# Reading an antibody interface on a Cro/Cl family regulator

The surface this antibody covers is a patch of helices and adjoining loops, where nonpolar side chains lie among lysines, small polar residues and exposed backbone. It belongs to a Cro/Cl family transcriptional regulator from Gammaproteobacteria.

Target sequence: MKKSDVISYFGGSCNTAKALGIKHPSVSGWGEIIPQGRAYQIEKITKGKLKFNPQLYQNDTKTN

Starting antibody Fv: VH: QVQLVQSGAEVKKPGASVKVSCKASGYTSDISLVNWMRQAPGQGLEWMGWITTFLGTTKYADKFQGRVTFTLDTSISTAYMELSRLRSDDTAVYYCARRDLAGWELKEYWGQGTLVTVSS VL: DVVMTQSPLSLPVTLGQPASISCRSSQSLDDDDGDDNLHWYLQKPGQSPQLLIYKASNRASGVPDRFSGSGSGTDFTLKISRVEAEDVGVYYCMQDLHEPITFGQGTKLEIK

The two are predicted to dock like this:
């Protein structure tokens, strides 16, 4: 799940933080691909309008 | 044409509790936040906390932690604020304000306010 | 806590004249998205607060264009180009970037 898609959906990092019940600096600290646990949470919150894509997280296993 | 309608004015004695309701009508976002504020007579606005409507995540201002509880009844689109162990300095108009958390435009709707008077 | 300081606290104005209200925050309200999380509200006598300006400079729906907001970071200004009788009330700035959410003290605008 891309940070840019999340920020666009919620209309800013401030709204994103509130929707997730987290502080704004946590959202600011995200890279281009958001943490996997947050991607699951956001898919649930948005009722699938933002979808978790497991292929975006496959890069973490490529070091094998 | 979103409207927030709050419950009516209440008179309470010190030590009692009060529960204020805030019912939304019209279209509202599934992903929204309800802020609770109060305003003592002749004073400014004071933030009490918020609750998210989808997850029910709460944040309470430190001043009210331990005395305030926010709840939801999503079946009737209603948020509640309960304040316990009331004191005379809790006399205020209590407001709910609902805000969409999806989209760049800030869409915010306020209830009409609920006067809570605490007197012996 | 972020302290929001408004100036002036009392603003008597002649009908048709401009008005200006300052709000200063103790911390930056700028976010990663290039927005300043500073909002302006008007509370008319006997009414709930209503949103006038969001994210420093954006007029809320239905707000007349004589209202404008400006500023960034820690220093913000609300301007009314020509004050009308319906503009009477108390103006609040508010920030919601940092928790707890905080309001300015209010600026009471009156027609003299």
């Amino acid at each position: 799940m891309k940070k840019s898609d999340v920020i666009s959906y919620f209309g800013g990092s401030c709204n994103t933080a509130k929707a997730l019940g987290i502080k704004h600096p946590s959202v600011s600290g995200w890279g281009e691909i958001i943490p996997q646990g947050r991607a699951y949470q956001i898919e649930k919150i948005t009722k699938g309008k933002l979808k978790f894509n497991p292929q975006l997280y496959q890069n973490d296993t490529k070091t094998n | 044409q979103v409207q927030l309608v709050q419950s009516g004015a209440e008179v309470k004695k010190p030590g009692a509790s009060v529960k204020v309701s805030c019912k939304a009508s019209g279209y509202t976002s599934d992903i929204s936040l309800v802020n609770w504020m109060r305003q003592a007579p002749g004073q400014g606005l004071e933030w009490m906390g918020w609750i998210t409507t989808f997850l029910g995540t709460t944040k309470y201002a430190d001043k009210f932690q331990g005395r305030v509880t926010f709840t939801l009844d999503t079946s009737i689109s209603t948020a509640y604020m309960e304040l316990s162990r009331l004191r005379s300095d809790d006399t205020a108009v209590y407001y709910c304000a609902r805000r969409d958390l999806a989209g760049w435009e800030l869409k915010e709707y306020w209830g009409q306010g609920t006067l809570v008077t605490v007197s012996s | 806590d972020v302290v929001m300081t408004q100036s002036p606290l009392s603003l008597p104005v002649t009908l048709g004249q401009p008005a200006s209200i300052s709000c200063r925050s103790s911390q930056s309200l700028d976010d990663d998205d290039g927005d300043d999380n500073l909002h302006w509200y008007l509370q008319k006598p006997g009414q709930s607060p209503q949103l006038l300006i969001y994210k420093a400079s954006n007029r809320a729906s239905g707000v007349p264009d004589r209202f404008s907001g400006s500023g960034s970071g820690t220093d913000f200004t609300l301007k009314i180009s020509r004050v009308e009788a319906e503009d009477v009330g108390v103006y609040y700035c508010m920030q919601d970037l940092h928790e707890p959410i905080t309001f300015g003290q209010g600026t009471k605008l009156e027609i003299k």

HC and LC mark the binder's heavy and light chains, each numbered sequentially, and residues without a chain label are the target's. Every structure and outcome here reflects what a computer model expects of the interface, and none comes from an experiment. Each round alters the best design so far, the incumbent, which is replaced only when a variant outranks it.

## Round 1: LC aspartate 32 to serine

LC Asp32 rests against the target's Ser28 and hydrogen-bonds to it. What happens with a smaller, neutral side chain?

Prediction: The ranking is about the same. The serine only grazes Ser28. Nearby, LC Asp31 gains a hydrogen bond to Ser13, and LC Asp33 trades its bond to the Ser13 backbone for a salt bridge with Lys3, so gains may offset losses.

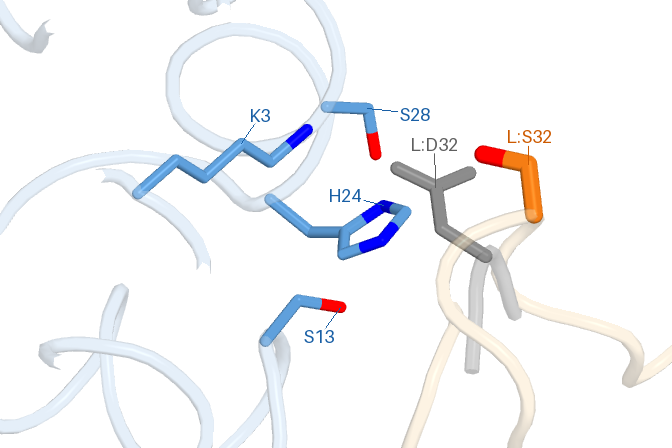
LC aspartate 32 to serine, with the old side chain gray, the new one orange, and target Lys3, Ser13, His24 and Ser28 blue. Dashes in these pictures mark polar contacts in a single prediction; a bond that most other predictions lack is treated as absent in the text.

## Round 2: LC asparagine 37 to glutamine

LC Asn37 scarcely reaches Cys14. What does a longer amide do?

Prediction: Predicted binding is improved, and this variant becomes the incumbent. Glutamine packs against Cys14, probably because its extra methylene spans the gap.

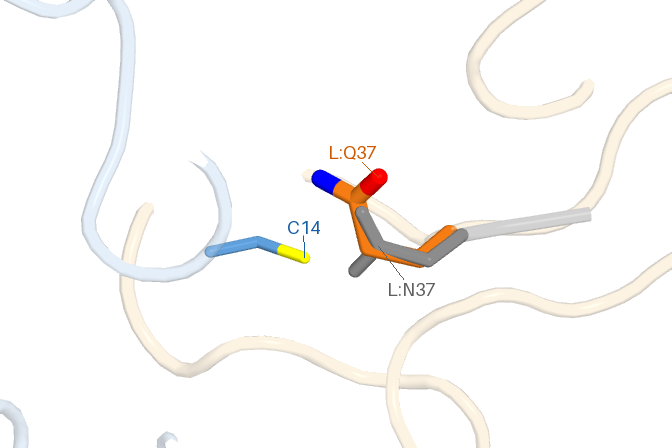
LC asparagine 37 to glutamine, beside target Cys14.

## Round 3: LC aspartate 33 to asparagine

LC Asp33 lies against Gly12 and Ser13, hydrogen-bonding to the latter's side chain and backbone. How does a neutral residue of similar shape fare?

Prediction: It ranks lower. Asparagine contacts Ile7 instead, and HC Trp104 loses its packing on Ile7, Ser8 and Gly12. The carboxylate, a stronger hydrogen-bond acceptor, seems better suited to Ser13.

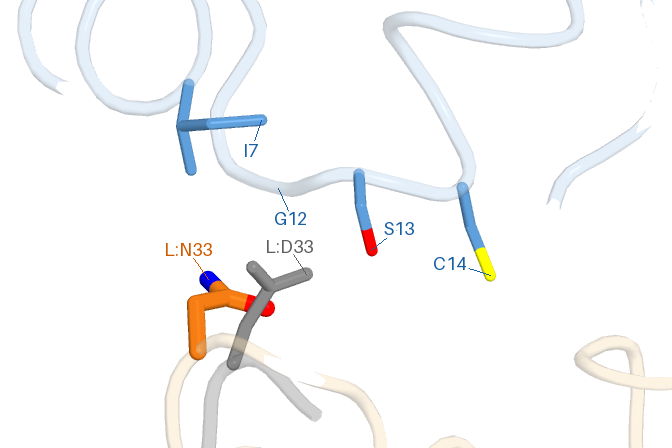
LC aspartate 33 to asparagine, with target Ile7, Gly12, Ser13 and Cys14.

## Round 4: HC tryptophan 104 to aspartate

HC Trp104 spreads across Ile7, Ser8, Gly11 and Gly12, where a helix gives way to a loop. What if a small acid replaces it?

Prediction: The substitution is computed to be unfavorable. Aspartate just brushes Ser8 and Gly11, and the backbone hydrogen bond between HC Gly103 and Phe10 disappears. A short, charged group is probably a poor cover for this surface.

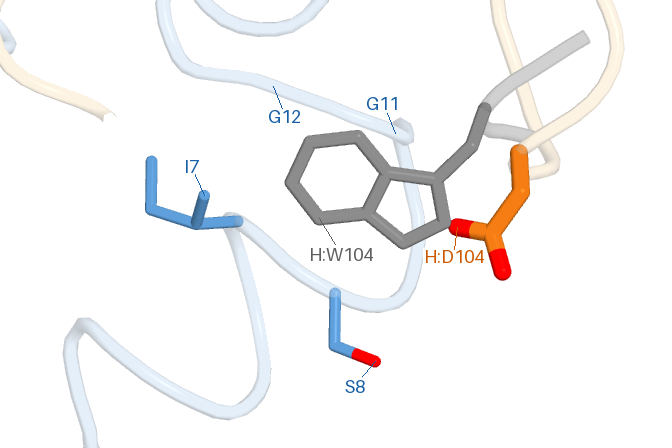
HC tryptophan 104 to aspartate, with target Ile7, Ser8, Gly11 and Gly12.

## Round 5: HC leucine 101 to glutamine

HC Leu101 sits against Asn15, Lys18 and Ala19 along a helix. How does a polar residue of comparable size compare?

Prediction: Predicted binding is sharply reduced. Glutamine hydrogen-bonds to the Asn15 backbone but gives up the packing, a loss the new bond apparently cannot repay.

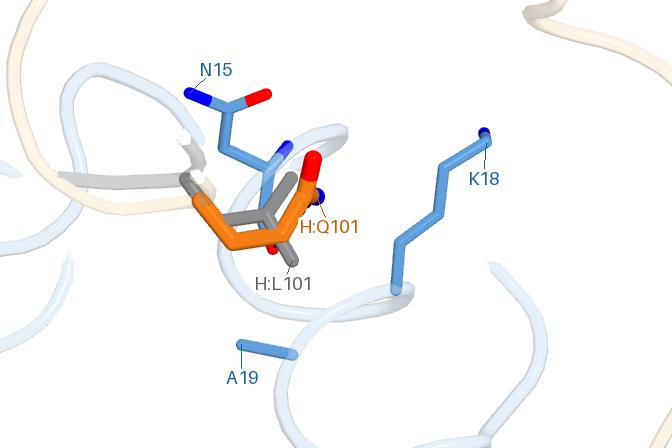
HC leucine 101 to glutamine, facing target Asn15, Lys18 and Ala19.

## Round 6: HC tryptophan 104 to tyrosine

Return to HC Trp104, lying over Ile7, Ser8, Gly11 and Gly12. What do you expect from another large aromatic?

Prediction: Predicted binding is essentially unchanged, and tryptophan stays. Tyrosine makes only glancing contact with Gly11, so the contacts do not explain why it holds level.

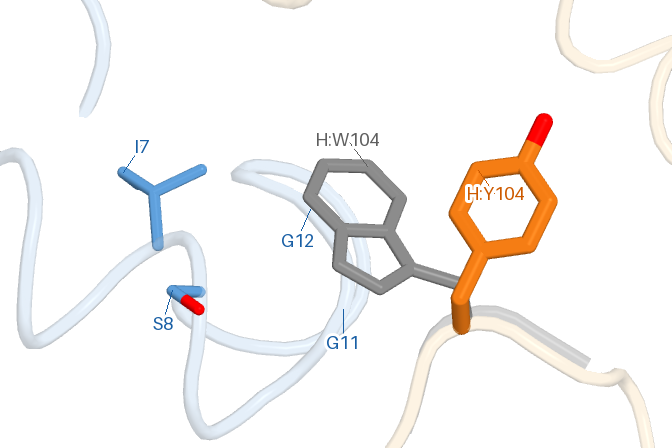
HC tryptophan 104 to tyrosine, near target Ile7, Ser8, Gly11 and Gly12.

## Round 7: HC tryptophan 104 to histidine

And if histidine takes the place of HC Trp104 on that same patch?

Prediction: This is expected to reduce affinity. Histidine packs against Gly11 and hydrogen-bonds to the Ser8 backbone. Taken with aspartate and tyrosine, it suggests that a large, mostly nonpolar ring matters more here than a polar bond.

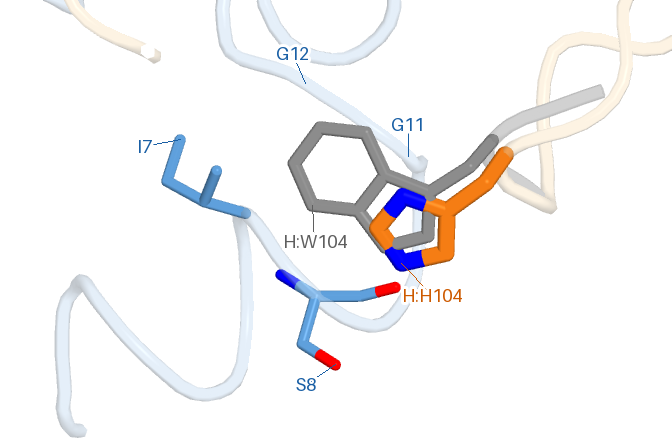
HC tryptophan 104 to histidine, alongside target Ile7, Ser8, Gly11 and Gly12.

## Round 8: HC aspartate 30 to leucine and HC glycine 103 to glutamine

HC Asp30 forms a salt bridge with Lys47, while HC Gly103 bonds backbone to backbone with Tyr9 and Phe10. What follows from changing both?

Prediction: The pair ranks about level and is not kept. Leucine packs against Lys47. The glutamine backbone keeps the Phe10 bond and exchanges Tyr9 for Asn15, while HC Trp104 loses its packing on Ile7, Ser8 and Gly12. The effects of the two substitutions cannot be separated.

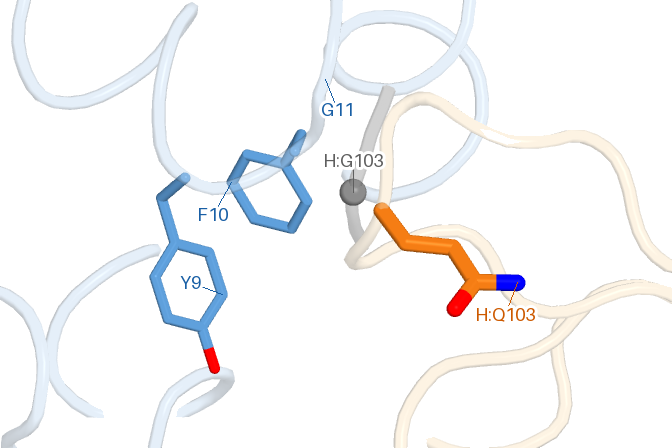
HC glycine 103 to glutamine, with target Tyr9, Phe10 and Gly11.

## Round 9: HC phenylalanine 54 to histidine

HC Phe54 leans on Lys44 and Ile45. How does a smaller, more polar ring do here?

Prediction: It ranks higher and gives a new incumbent. Histidine retains Ile45, packs against Ala19 and hydrogen-bonds to the Ala19 backbone. Elsewhere, HC Ile31 gains contact with Thr46 and HC Trp104 loses Ser8. The likely advantage is a ring that both packs and offers a polar nitrogen, which phenylalanine lacks.

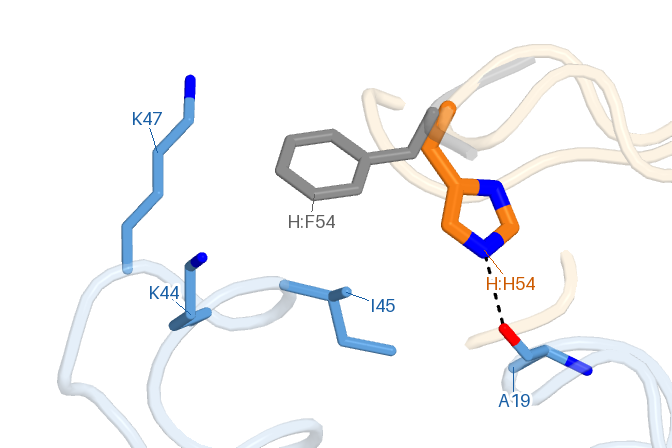
HC phenylalanine 54 to histidine, among target Ala19, Lys44, Ile45 and Lys47.

## Round 10: LC aspartate 32 to serine

In the present incumbent, LC Asp32 hardly meets Ser28. How does serine fare in this setting?

Prediction: Again the substitution is computed to be about neutral, and aspartate remains. Serine skims Ser13, His24 and Ser28, suggesting that this position contributes little.

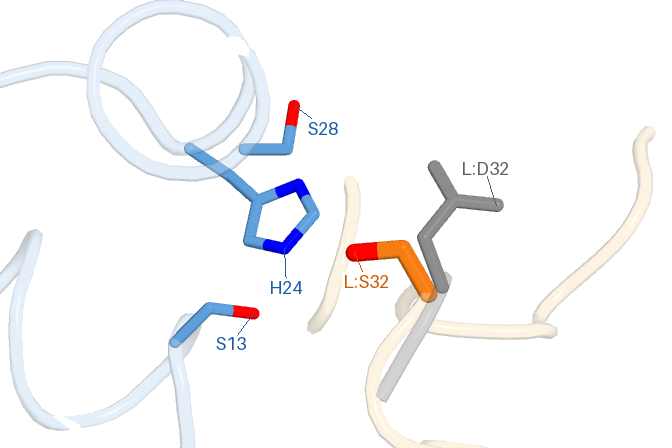
LC aspartate 32 to serine, near target Ser13, His24 and Ser28.

## Round 11: HC leucine 33 to tyrosine and HC leucine 101 to serine

Both leucines contact Lys18, and HC Leu101 also meets Asn15 and Ala19. What if one grows while the other shrinks?

Prediction: Predicted binding is reduced. Tyrosine stays on Lys18, serine packs only against Ala19, and HC Trp50 picks up Gly21. Lost packing at HC 101 is a plausible cause, though neither substitution is tested alone.

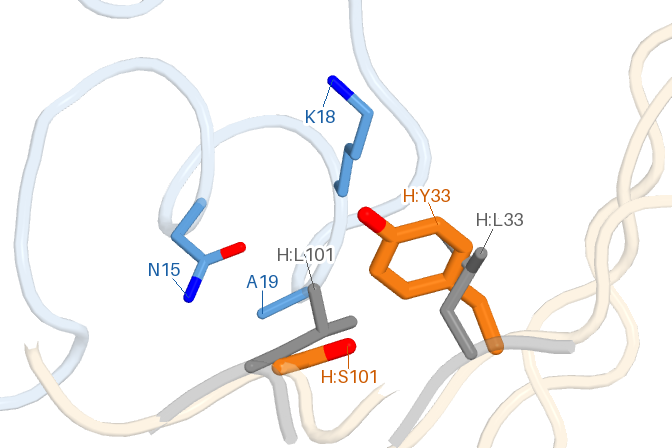
HC leucine 33 to tyrosine and HC leucine 101 to serine, with target Asn15, Lys18 and Ala19.

## Round 12: HC isoleucine 31 to leucine

HC Ile31 nestles against Phe10, Ile45 and Thr46. Does the position of its branch matter?

Prediction: The ranking hardly moves, so isoleucine stays. Leucine keeps only Phe10, while HC Trp104 regains Ser8. Either aliphatic shape appears acceptable.

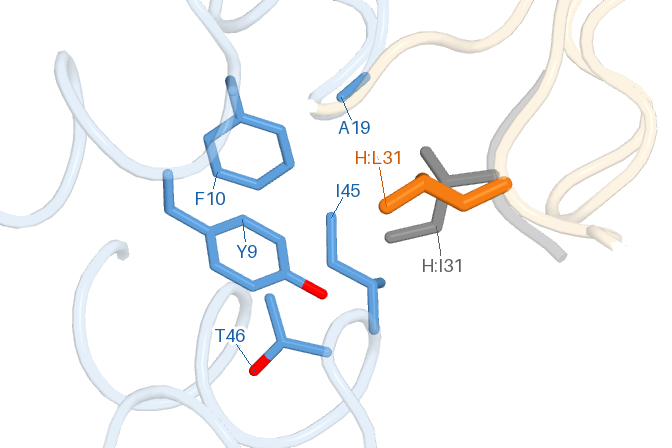
HC isoleucine 31 to leucine, with target residues including Phe10, Ile45 and Thr46.

## Round 13: HC leucine 101 to methionine

Consider HC Leu101 again, against Asn15, Lys18 and Ala19. What about an unbranched nonpolar chain?

Prediction: The variant ranks lower. Methionine holds Asn15 and Lys18 but misses Ala19, although HC Trp104 recovers Ser8. Nonpolar character alone seems insufficient without leucine's shape.

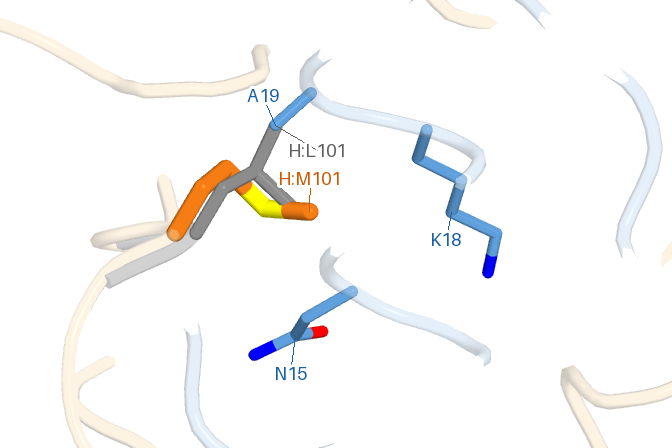
HC leucine 101 to methionine, beside target Asn15, Lys18 and Ala19.

## Round 14: HC alanine 102 to valine and LC aspartate 32 to serine

HC Ala102 rests on Tyr9, and LC Asp32 lies at the fringe of Ser28. Where does this pair of substitutions land?

Prediction: It is expected to enhance affinity, and both are carried forward. Valine reaches Phe10 as well as Tyr9, serine lightly touches Ser13, His24 and Ser28, and HC Trp104 regains Ser8. Because serine alone is neutral on this same incumbent, valine's added packing is the likelier source of the gain.

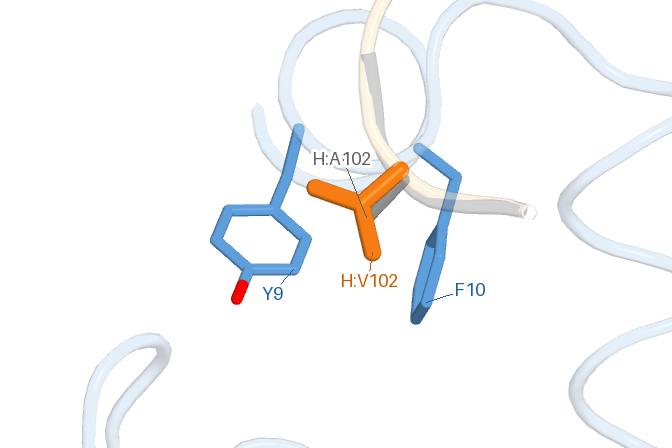
HC alanine 102 to valine, with target Tyr9 and Phe10.

## Round 15: HC valine 102 to phenylalanine

HC Val102 now contacts Tyr9 and Phe10. What happens when an aromatic ring faces these aromatic residues?

Prediction: The change is computed to be unfavorable. Phenylalanine still meets both, but HC Ile31 loses contact with Ile45. The extra bulk may disturb neighboring packing.

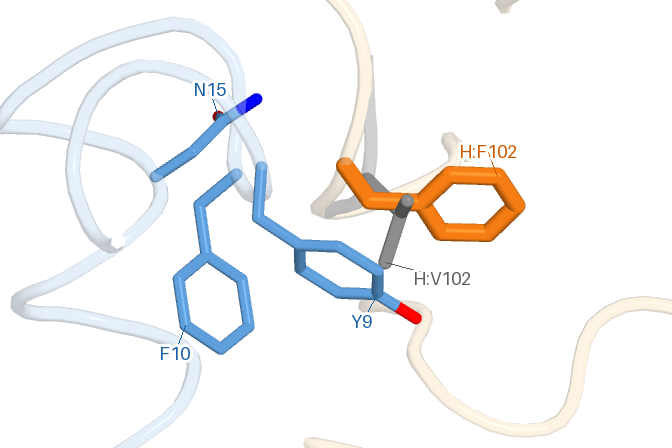
HC valine 102 to phenylalanine, near target Tyr9, Phe10 and Asn15.

## Round 16: HC leucine 101 to phenylalanine

HC Leu101 still covers Asn15, Lys18 and Ala19. How does a larger, flat hydrophobic group compare?

Prediction: It ranks far lower. Phenylalanine reaches the same residues, but Phe10 loses both its packing with HC Val102 and its backbone bond to HC Gly103. Fitting the ring probably displaces the adjoining stretch of the binder's loop.

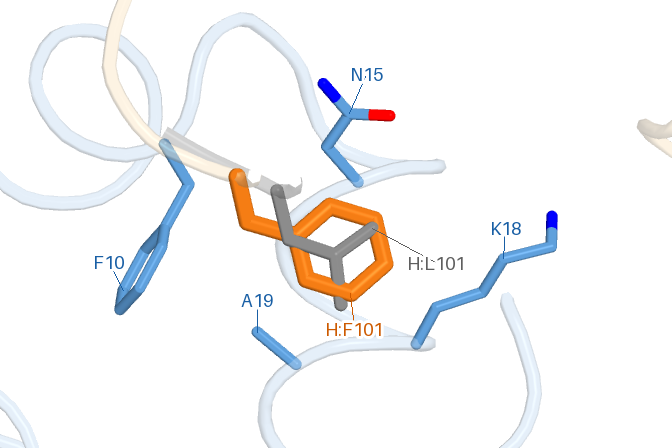
HC leucine 101 to phenylalanine, with target Phe10, Asn15, Lys18 and Ala19.

## What does this target want?

The best design is the incumbent from round 14, which ranks far above the start and has a confidently predicted interface. It combines HC phenylalanine 54 to histidine, HC alanine 102 to valine, LC aspartate 32 to serine and LC asparagine 37 to glutamine.

Final sequence: VH: QVQLVQSGAEVKKPGASVKVSCKASGYTSDISLVNWMRQAPGQGLEWMGWITTHLGTTKYADKFQGRVTFTLDTSISTAYMELSRLRSDDTAVYYCARRDLVGWELKEYWGQGTLVTVSS VL: DVVMTQSPLSLPVTLGQPASISCRSSQSLDDSDGDDQLHWYLQKPGQSPQLLIYKASNRASGVPDRFSGSGSGTDFTLKISRVEAEDVGVYYCMQDLHEPITFGQGTKLEIK

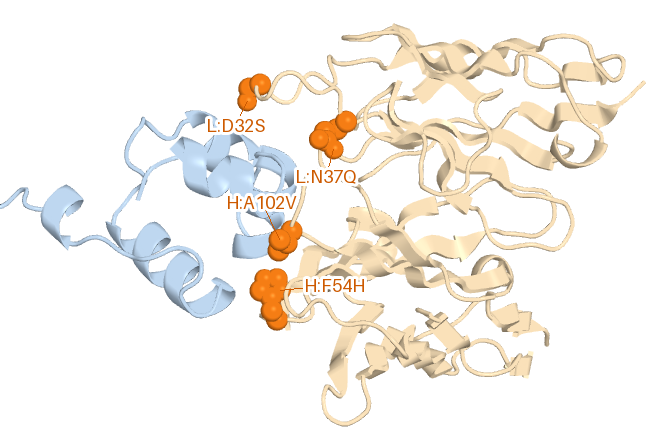
The whole final complex, with the target pale blue, the binder pale orange and side chains that differ from the start as orange spheres.

The predictions favor a closely fitted HC CDR3, the third complementarity-determining loop. That means leucine at HC 101 against Asn15, Lys18 and Ala19, and a modest branched residue such as valine at HC 102 against Tyr9 and Phe10. The backbone of HC 103 bonds to Phe10, followed by a large aromatic, tryptophan or tyrosine, at HC 104.

Around that loop, they favor histidine at HC 54 to bond with the Ala19 backbone, aspartate at LC 33 to bond with Ser13, and glutamine at LC 37 to reach Cys14. HC 31 and LC 32 tolerate the alternatives tried.

The predictions argue against polar, unbranched or aromatic replacements at HC 101, a bulky ring at HC 102, smaller polar residues at HC 104 and a neutral amide at LC 33. A new hydrogen bond appears worthwhile on this surface when the surrounding packing largely survives.